# An antibody Fv against a PilZ domain protein

The target was a PilZ domain-containing protein from Gammaproteobacteria.

Target sequence: MNDFSEKRSFYRMAVNGPVKFRVNGDSAVSTGSVLNLSSSGLLIASEQEVPVNSSMTVQITPTQAITPPLTAQVEVVRNEPDSSVGNRIACRIIKLLADDEAGPGFP

Starting Fv, with each chain numbered sequentially: VH: QVQLVQSGAELKKPGSSVKVSCKASGYTFTNHYINWVKQAPGQGLEWIGRIYAGNGETHYNQDFKDKATLTVDKSTNTAYMELSSLRSEDTAVYYCARDRSNFFADWGQGTLVTVSS VL: DIQMTQSPSTLSASVGDRVTITCKASENVIIALSWYQQKPGKAPKLLIYGADELHTGVPSRFSGSGSGTDFTLTISSLQPDDFATYYCGQSFFYPFTFGQGTKVEVK

Co-folded model of the target and the binder:
Amino acid sequence: MNDFSEKRSFYRMAVNGPVKFRVNGDSAVSTGSVLNLSSSGLLIASEQEVPVNSSMTVQITPTQAITPPLTAQVEVVRNEPDSSVGNRIACRIIKLLADDEAGPGFP
Amino acid sequence: QVQLVQSGAELKKPGSSVKVSCKASGYTFTNHYINWVKQAPGQGLEWIGRIYAGNGETHYNQDFKDKATLTVDKSTNTAYMELSSLRSEDTAVYYCARDRSNFFADWGQGTLVTVSS
Amino acid sequence: DIQMTQSPSTLSASVGDRVTITCKASENVIIALSWYQQKPGKAPKLLIYGADELHTGVPSRFSGSGSGTDFTLTISSLQPDDFATYYCGQSFFYPFTFGQGTKVEVK
Repeated sequence: MNDFSEKRSFYRMAVNGPVKFRVNGDSAVSTGSVLNLSSSGLLIASEQEVPVNSSMTVQITPTQAITPPLTAQVEVVRNEPDSSVGNRIACRIIKLLADDEAGPGFP
Repeated sequence: QVQLVQSGAELKKPGSSVKVSCKASGYTFTNHYINWVKQAPGQGLEWIGRIYAGNGETHYNQDFKDKATLTVDKSTNTAYMELSSLRSEDTAVYYCARDRSNFFADWGQGTLVTVSS
Repeated sequence: DIQMTQSPSTLSASVGDRVTITCKASENVIIALSWYQQKPGKAPKLLIYGADELHTGVPSRFSGSGSGTDFTLTISSLQPDDFATYYCGQSFFYPFTFGQGTKVEVK
């Protein structure tokens, strides 16, 4: 049935959705969307620019109930401006968090 | 100290139903999902579904959608699982478990449901 | 549904041995992988969550590693209390699924 490409397509569809994030130390919660989620990390689209090496809390709420909501601590490894999506923010996932570990503004 | 205390063993006839309770203590009940897991004799673990205690939102394994019904009573900090139209293959130990970010941190002691004619 | 395949199904070992159990997911589950220990007549107990995070109260001889599809549970020096059945479980995709179990028994 599916080759490796098709599996990646199903994976992206399953994890698509809005993301909320807060840079640690900030009071503001920013929004964006998931572009990709893999074993190597999380790629977010957002109007918010985030400096490299920022530590932040993210919460992904899938648009389809194929996957549960996901809360994680991440580290920003790259932020690249993109004219279509604002910024492409590449993150390394440090650990999964319980919902009650996320801090103010989540959920 | 988080605890989940389940109701006692049940002996049931085919075609009947059973309601298993899971009373939670030691944490804020309404902030977490309760999961239900089946373990048939000599077998592994099978996820039935989960319910968010705060608002009653449920997610079911499709294999159990017509078998199990999950509810909560917030006033007593108790989750329930009802199994309907019992058959011999429903004989198993049923566990409740509190999840934290989708991992099952705390488990009840299990409830044996035996279905025999 | 995501299949979780554990190896080996049964493992004979002596106190003091280094024990390694593997778990392979049929799809990428990122780090949403947990390990559970179960003794006869008892409920499972969480050992490892998020692939490599040690749950509170679990002895440091237990460790986890891996991401994506390939995961490992290691017991660095097996103790008498560690003879049990071990399950991996993924919680990235609905329905949540478990491996078939690995029984660690006295050699």

All structures and binding outcomes described here were predicted by computation, and none was measured.

## CDR-L3 and the target loop around T67

The first variant carried VL F93H, and the predicted verdict was a gain. The phenylalanine, in CDR-L3, had rested against target Y11, A14 and T67. Histidine lay against I66 and T67 and formed a hydrogen bond with T67. A ring with polar atoms probably suited the threonine better, although neighbouring contacts also shifted. This variant became the incumbent, the design to beat.

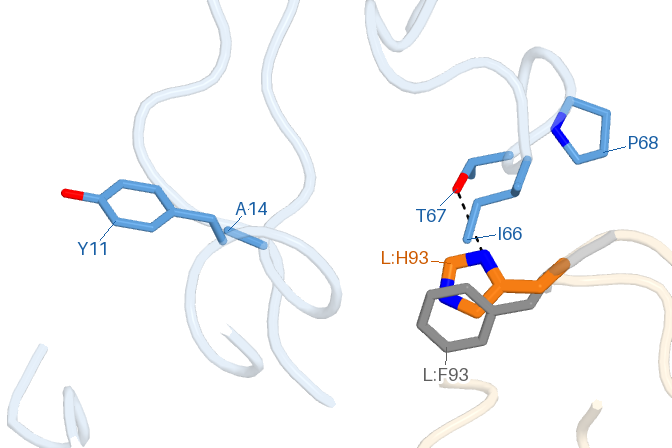
VL F93H is shown near target Y11, A14, I66 and T67, with the old side chain gray, the new one orange and target residues blue. The close-ups each come from a single predicted structure, whose polar contacts are dashed; the description keeps to bonds found in a majority of the models.

Predicted binding with VL Y94F held steady. Both residues touched target I66 and P68 and made the same backbone-to-backbone hydrogen bond with I66. The tyrosine hydroxyl seemed dispensable, and the incumbent stayed.

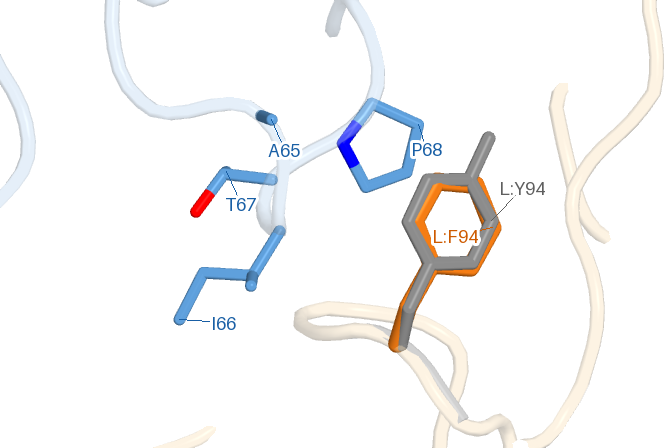
VL Y94F is shown beside target I66, T67 and P68.

## The VL framework and target E101

In the VL Y49R variant, the modelled hold on the target was stronger. This framework tyrosine had hydrogen-bonded to target E101, and arginine made a salt bridge there instead. VH R100 also picked up a salt bridge to E101, while VL E53 lost touch with target K95. Positive charge plausibly suited the target's acidic D99–E101 stretch, and the swap was carried forward.

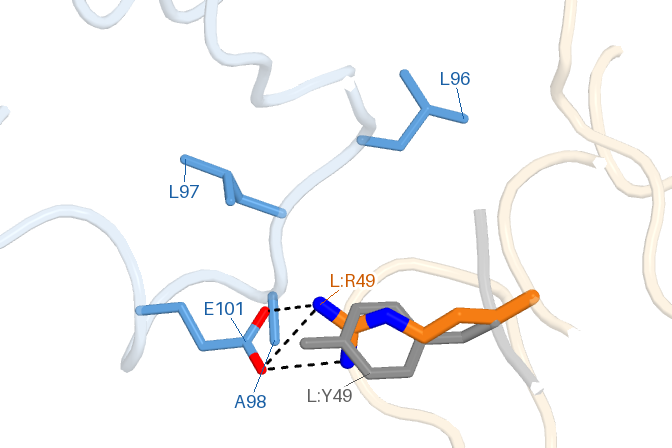
VL Y49R is shown near target L96, A98 and E101.

## CDR-L1 and CDR-L3

VL I31M + VL F92V was expected to fall far behind the incumbent. In CDR-L1, methionine kept the isoleucine's contacts with target I93 and L96 but lost K95. In CDR-L3, phenylalanine had spanned target V15, L37 and L70, whereas valine reached only L70. Reduced nonpolar packing was a likely cause, but the blame could not be divided between the swaps.

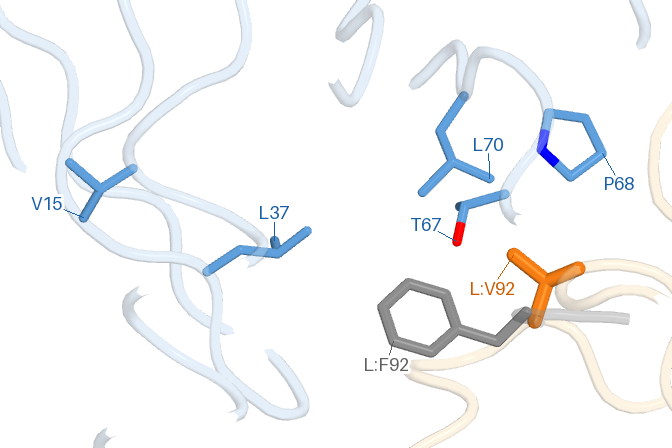
VL F92V is shown among target V15, L37 and L70.

VL Y94F was tried again, now with VL R49 present, and the computed verdict was neutral. The backbone bond to target I66 and the packing against I66 and P68 again survived. Tyrosine was retained.

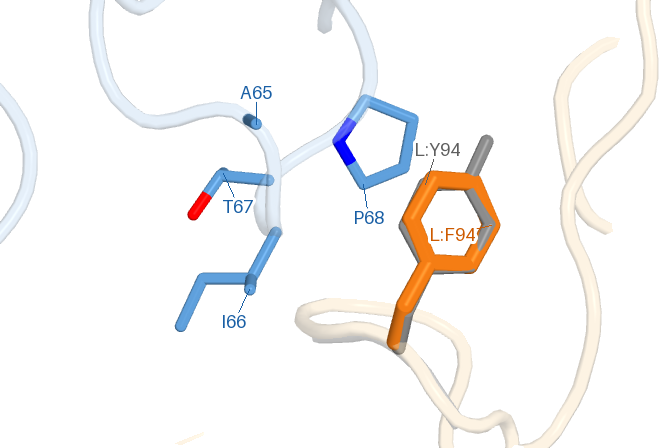
VL Y94F is shown against the target loop from A65 to P68.

Predicted binding with VL I31D worsened sharply. Isoleucine had lain across target I93, K95 and L96, but with aspartate the complex could not be modelled reliably, so no new contacts could be assigned. A short, charged side chain was probably ill suited to this largely nonpolar surface, even with a lysine nearby.

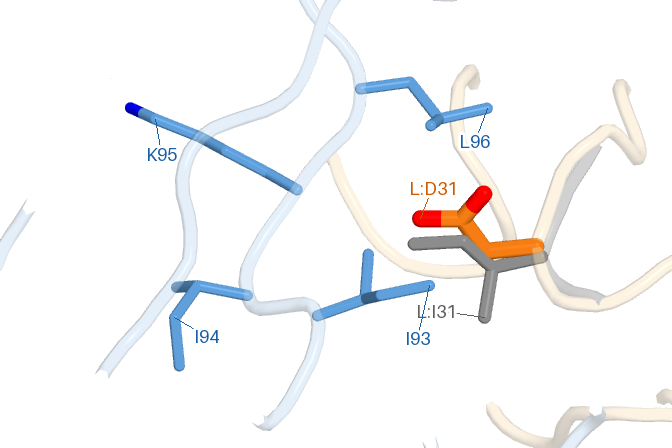
VL I31D, laid onto the earlier design's pose, is shown beside target I93, K95 and L96.

## CDR-H3 and CDR-L3

In the VH S101N variant, the predicted grip was essentially unchanged. The serine, in CDR-H3, had touched target A98 and hydrogen-bonded to D99, including its backbone. Asparagine bonded to the backbone of L97 instead and lay against L97 and A98. The exchange brought no evident advantage, and serine stayed.

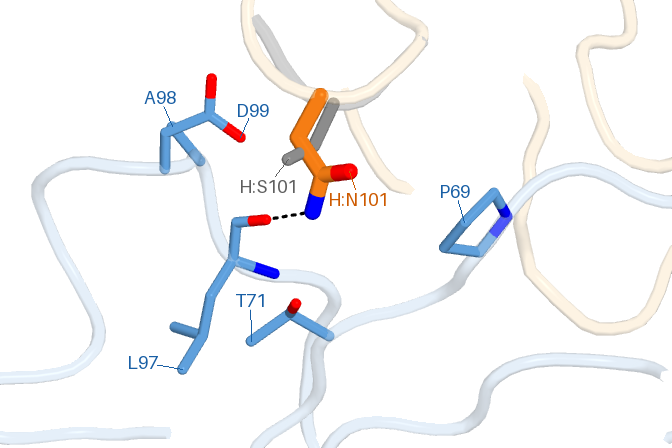
VH S101N is shown near target L97, A98 and D99.

VH S101T + VL Y94W was expected to finish well behind the incumbent. Threonine gave up the serine's bonds and only grazed target P69 and L97–D99. Tryptophan kept the tyrosine's contacts and added target T67, but VL H93 lost its hydrogen bond to that residue. This variant alone could not show which swap was responsible.

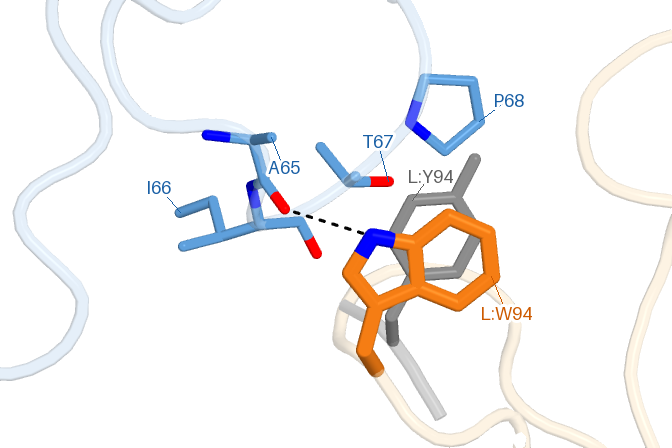
VL Y94W is shown beside target I66, T67 and P68.

For VH S101T alone, the predicted verdict was neutral. Threonine again merely brushed the target, so the serine's bonds to target D99 appeared to matter little. The swap was not kept, but it shifted suspicion for the preceding loss onto the tryptophan.

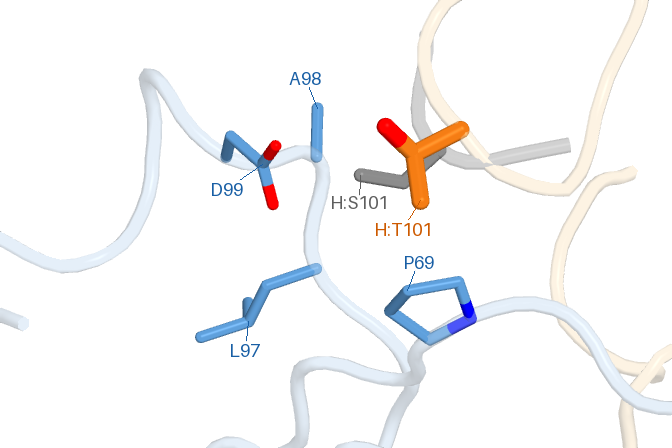
VH S101T is shown near target P69, L97, A98 and D99.

Computed binding with VH R100V stayed about the same. Arginine had packed against target A98 and formed salt bridges with D100 and E101. Valine made only glancing contact with A98, and VH S101 lost a bond to D99. The contacts did not explain why so much could go at so little cost. The incumbent kept its arginine.

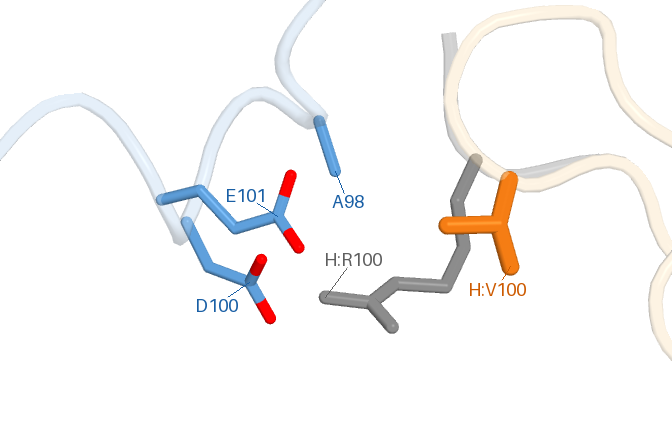
VH R100V is shown facing target A98, D100 and E101.

In the VL H93K + VL F96Q variant, the modelled hold was much weaker. Lysine lost the histidine's hydrogen bond to target T67 and only skimmed I66–P68. Glutamine found no stable partner where phenylalanine had rested on P68. Two CDR-L3 rings had given way to flexible polar chains, and either swap could have caused the decline.

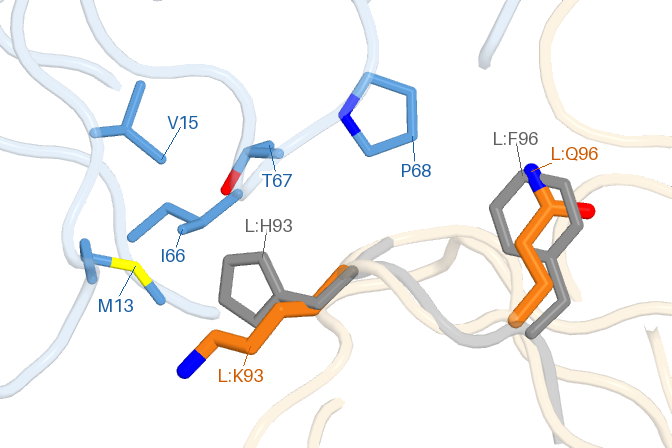
VL H93K + VL F96Q is shown near target I66, T67 and P68.

VL Y94W alone was predicted to land far behind the incumbent. Tryptophan again added target T67 to the contacts with I66 and P68, and VL H93 again lost its bond to T67. VH S101 also lost a bond to target D99, and target L70 passed from VL F92 to VL I30. Since phenylalanine had been tolerated, the larger ring probably disturbed the fit of the loop. This swap was enough to account for the earlier loss with VH S101T.

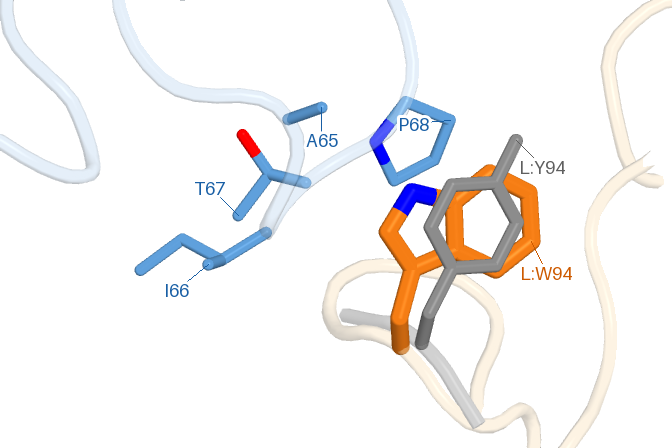
VL Y94W is shown against target A65, I66, T67 and P68.

## CDR-L1 and CDR-H3

For VL I30N, the computed verdict was a large loss. The CDR-L1 isoleucine had packed against target L37 and S38. Asparagine touched S39 and hydrogen-bonded to the backbone of S38 and S39, while VL F92 lost contact with target L70. The new bonds apparently could not replace a nonpolar side chain.

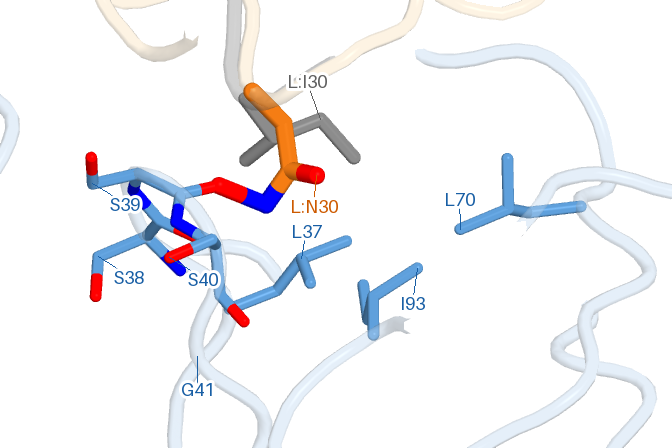
VL I30N is shown near target L37, S38, S39 and L70.

Predicted binding with VH F103V held level. The CDR-H3 phenylalanine had touched target A98, whereas valine made no lasting contact, and VH S101 lost a bond to D99. The ring seemed to contribute little, but removing it gained nothing, so it stayed.

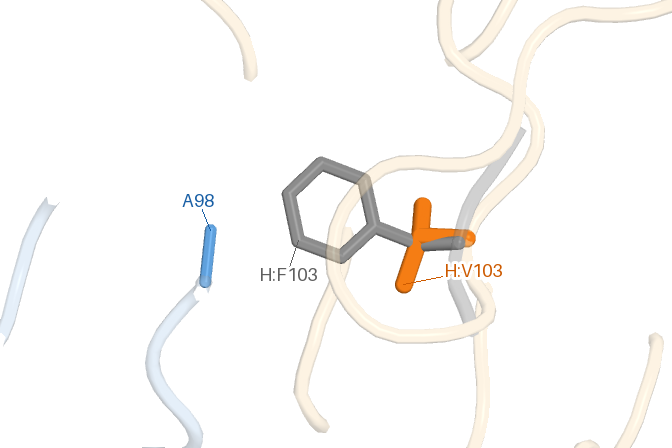
VH F103V is shown near target A98.

In the VL I30H variant, the predicted hold was far weaker. Histidine kept the contacts with target L37 and S38, added S39 and bonded to the S38 backbone. VL H93 also gained packing and a hydrogen bond with target I66. These additions did not explain the loss, but together with the asparagine result it suggested that position 30 preferred an aliphatic side chain to a polar one.

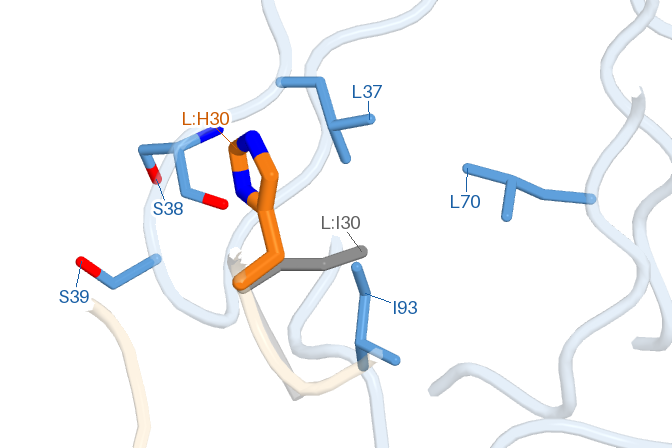
VL I30H is shown beside target L37, S38 and S39.

VH S101G + VL E27M was expected to come out level with the incumbent. Glycine lost the serine's bonds and made only faint contact with target L97–D99. In CDR-L1, glutamate had grazed target R12, and methionine settled against M13. VL Y94 gained contacts with target A65 and T67, while VL E53 came close to the like-charged target E101. Gains and costs may have cancelled, and neither swap was adopted.

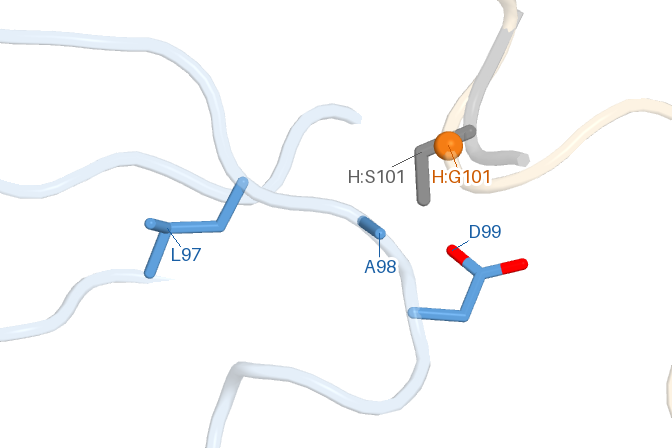
VH S101G is shown near target L97, A98 and D99.

For VH S101G + VL A32V, the predicted verdict was a gain. Glycine scarcely met target D99, but its neighbour VH R100 formed a backbone-to-backbone hydrogen bond with that residue. In CDR-L1, valine packed against target L96, which alanine had hardly reached. VL I30 also gained target S39, and VL F92 lost L70. Fuller packing and a more flexible CDR-H3 were both plausible causes, but neither swap was tested alone. Both were kept.

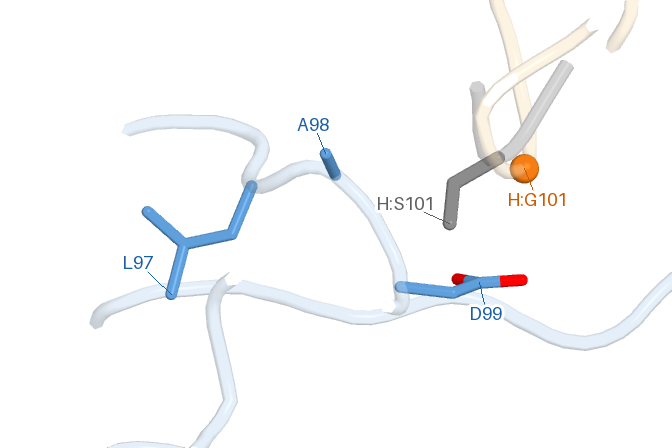
VH S101G is shown alongside target L97, A98 and D99.

## The assembled interface

The best design carried VH S101G + VL A32V + VL Y49R + VL F93H. It was predicted to bind far better than the starting Fv, and its interface was modelled with confidence.

Final sequence: VH: QVQLVQSGAELKKPGSSVKVSCKASGYTFTNHYINWVKQAPGQGLEWIGRIYAGNGETHYNQDFKDKATLTVDKSTNTAYMELSSLRSEDTAVYYCARDRGNFFADWGQGTLVTVSS VL: DIQMTQSPSTLSASVGDRVTITCKASENVIIVLSWYQQKPGKAPKLLIRGADELHTGVPSRFSGSGSGTDFTLTISSLQPDDFATYYCGQSFHYPFTFGQGTKVEVK

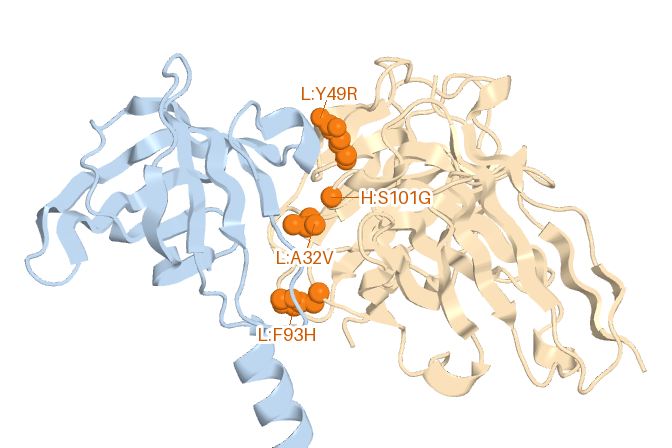
The final complex is shown with the target pale blue, the binder pale orange and the side chains that differ from the start as orange spheres.

## What the target wants

The predictions favored an interface carried mainly by VL. In CDR-L1, they favored isoleucine at 30, beside target L37–S39, and at 31, across target I93, K95 and L96. Valine at VL 32 added packing on L96, though its benefit was seen only together with VH G101. At the acidic end of the site, they favored arginine at VL 49, paired with target E101.

In CDR-L3, they favored histidine at 93, bonded to target T67, and tyrosine or phenylalanine at 94, against I66 and P68. The phenylalanines at VL 92 and 96, on target L37 and P68, appeared worth keeping, although each was replaced only in a double swap. VH positions 100, 101 and 103 tolerated the single swaps tried.

The predictions argued against asparagine or histidine at VL 30, aspartate at VL 31 and tryptophan at VL 94. At this site, extra contacts or hydrogen bonds did not by themselves mean better predicted binding.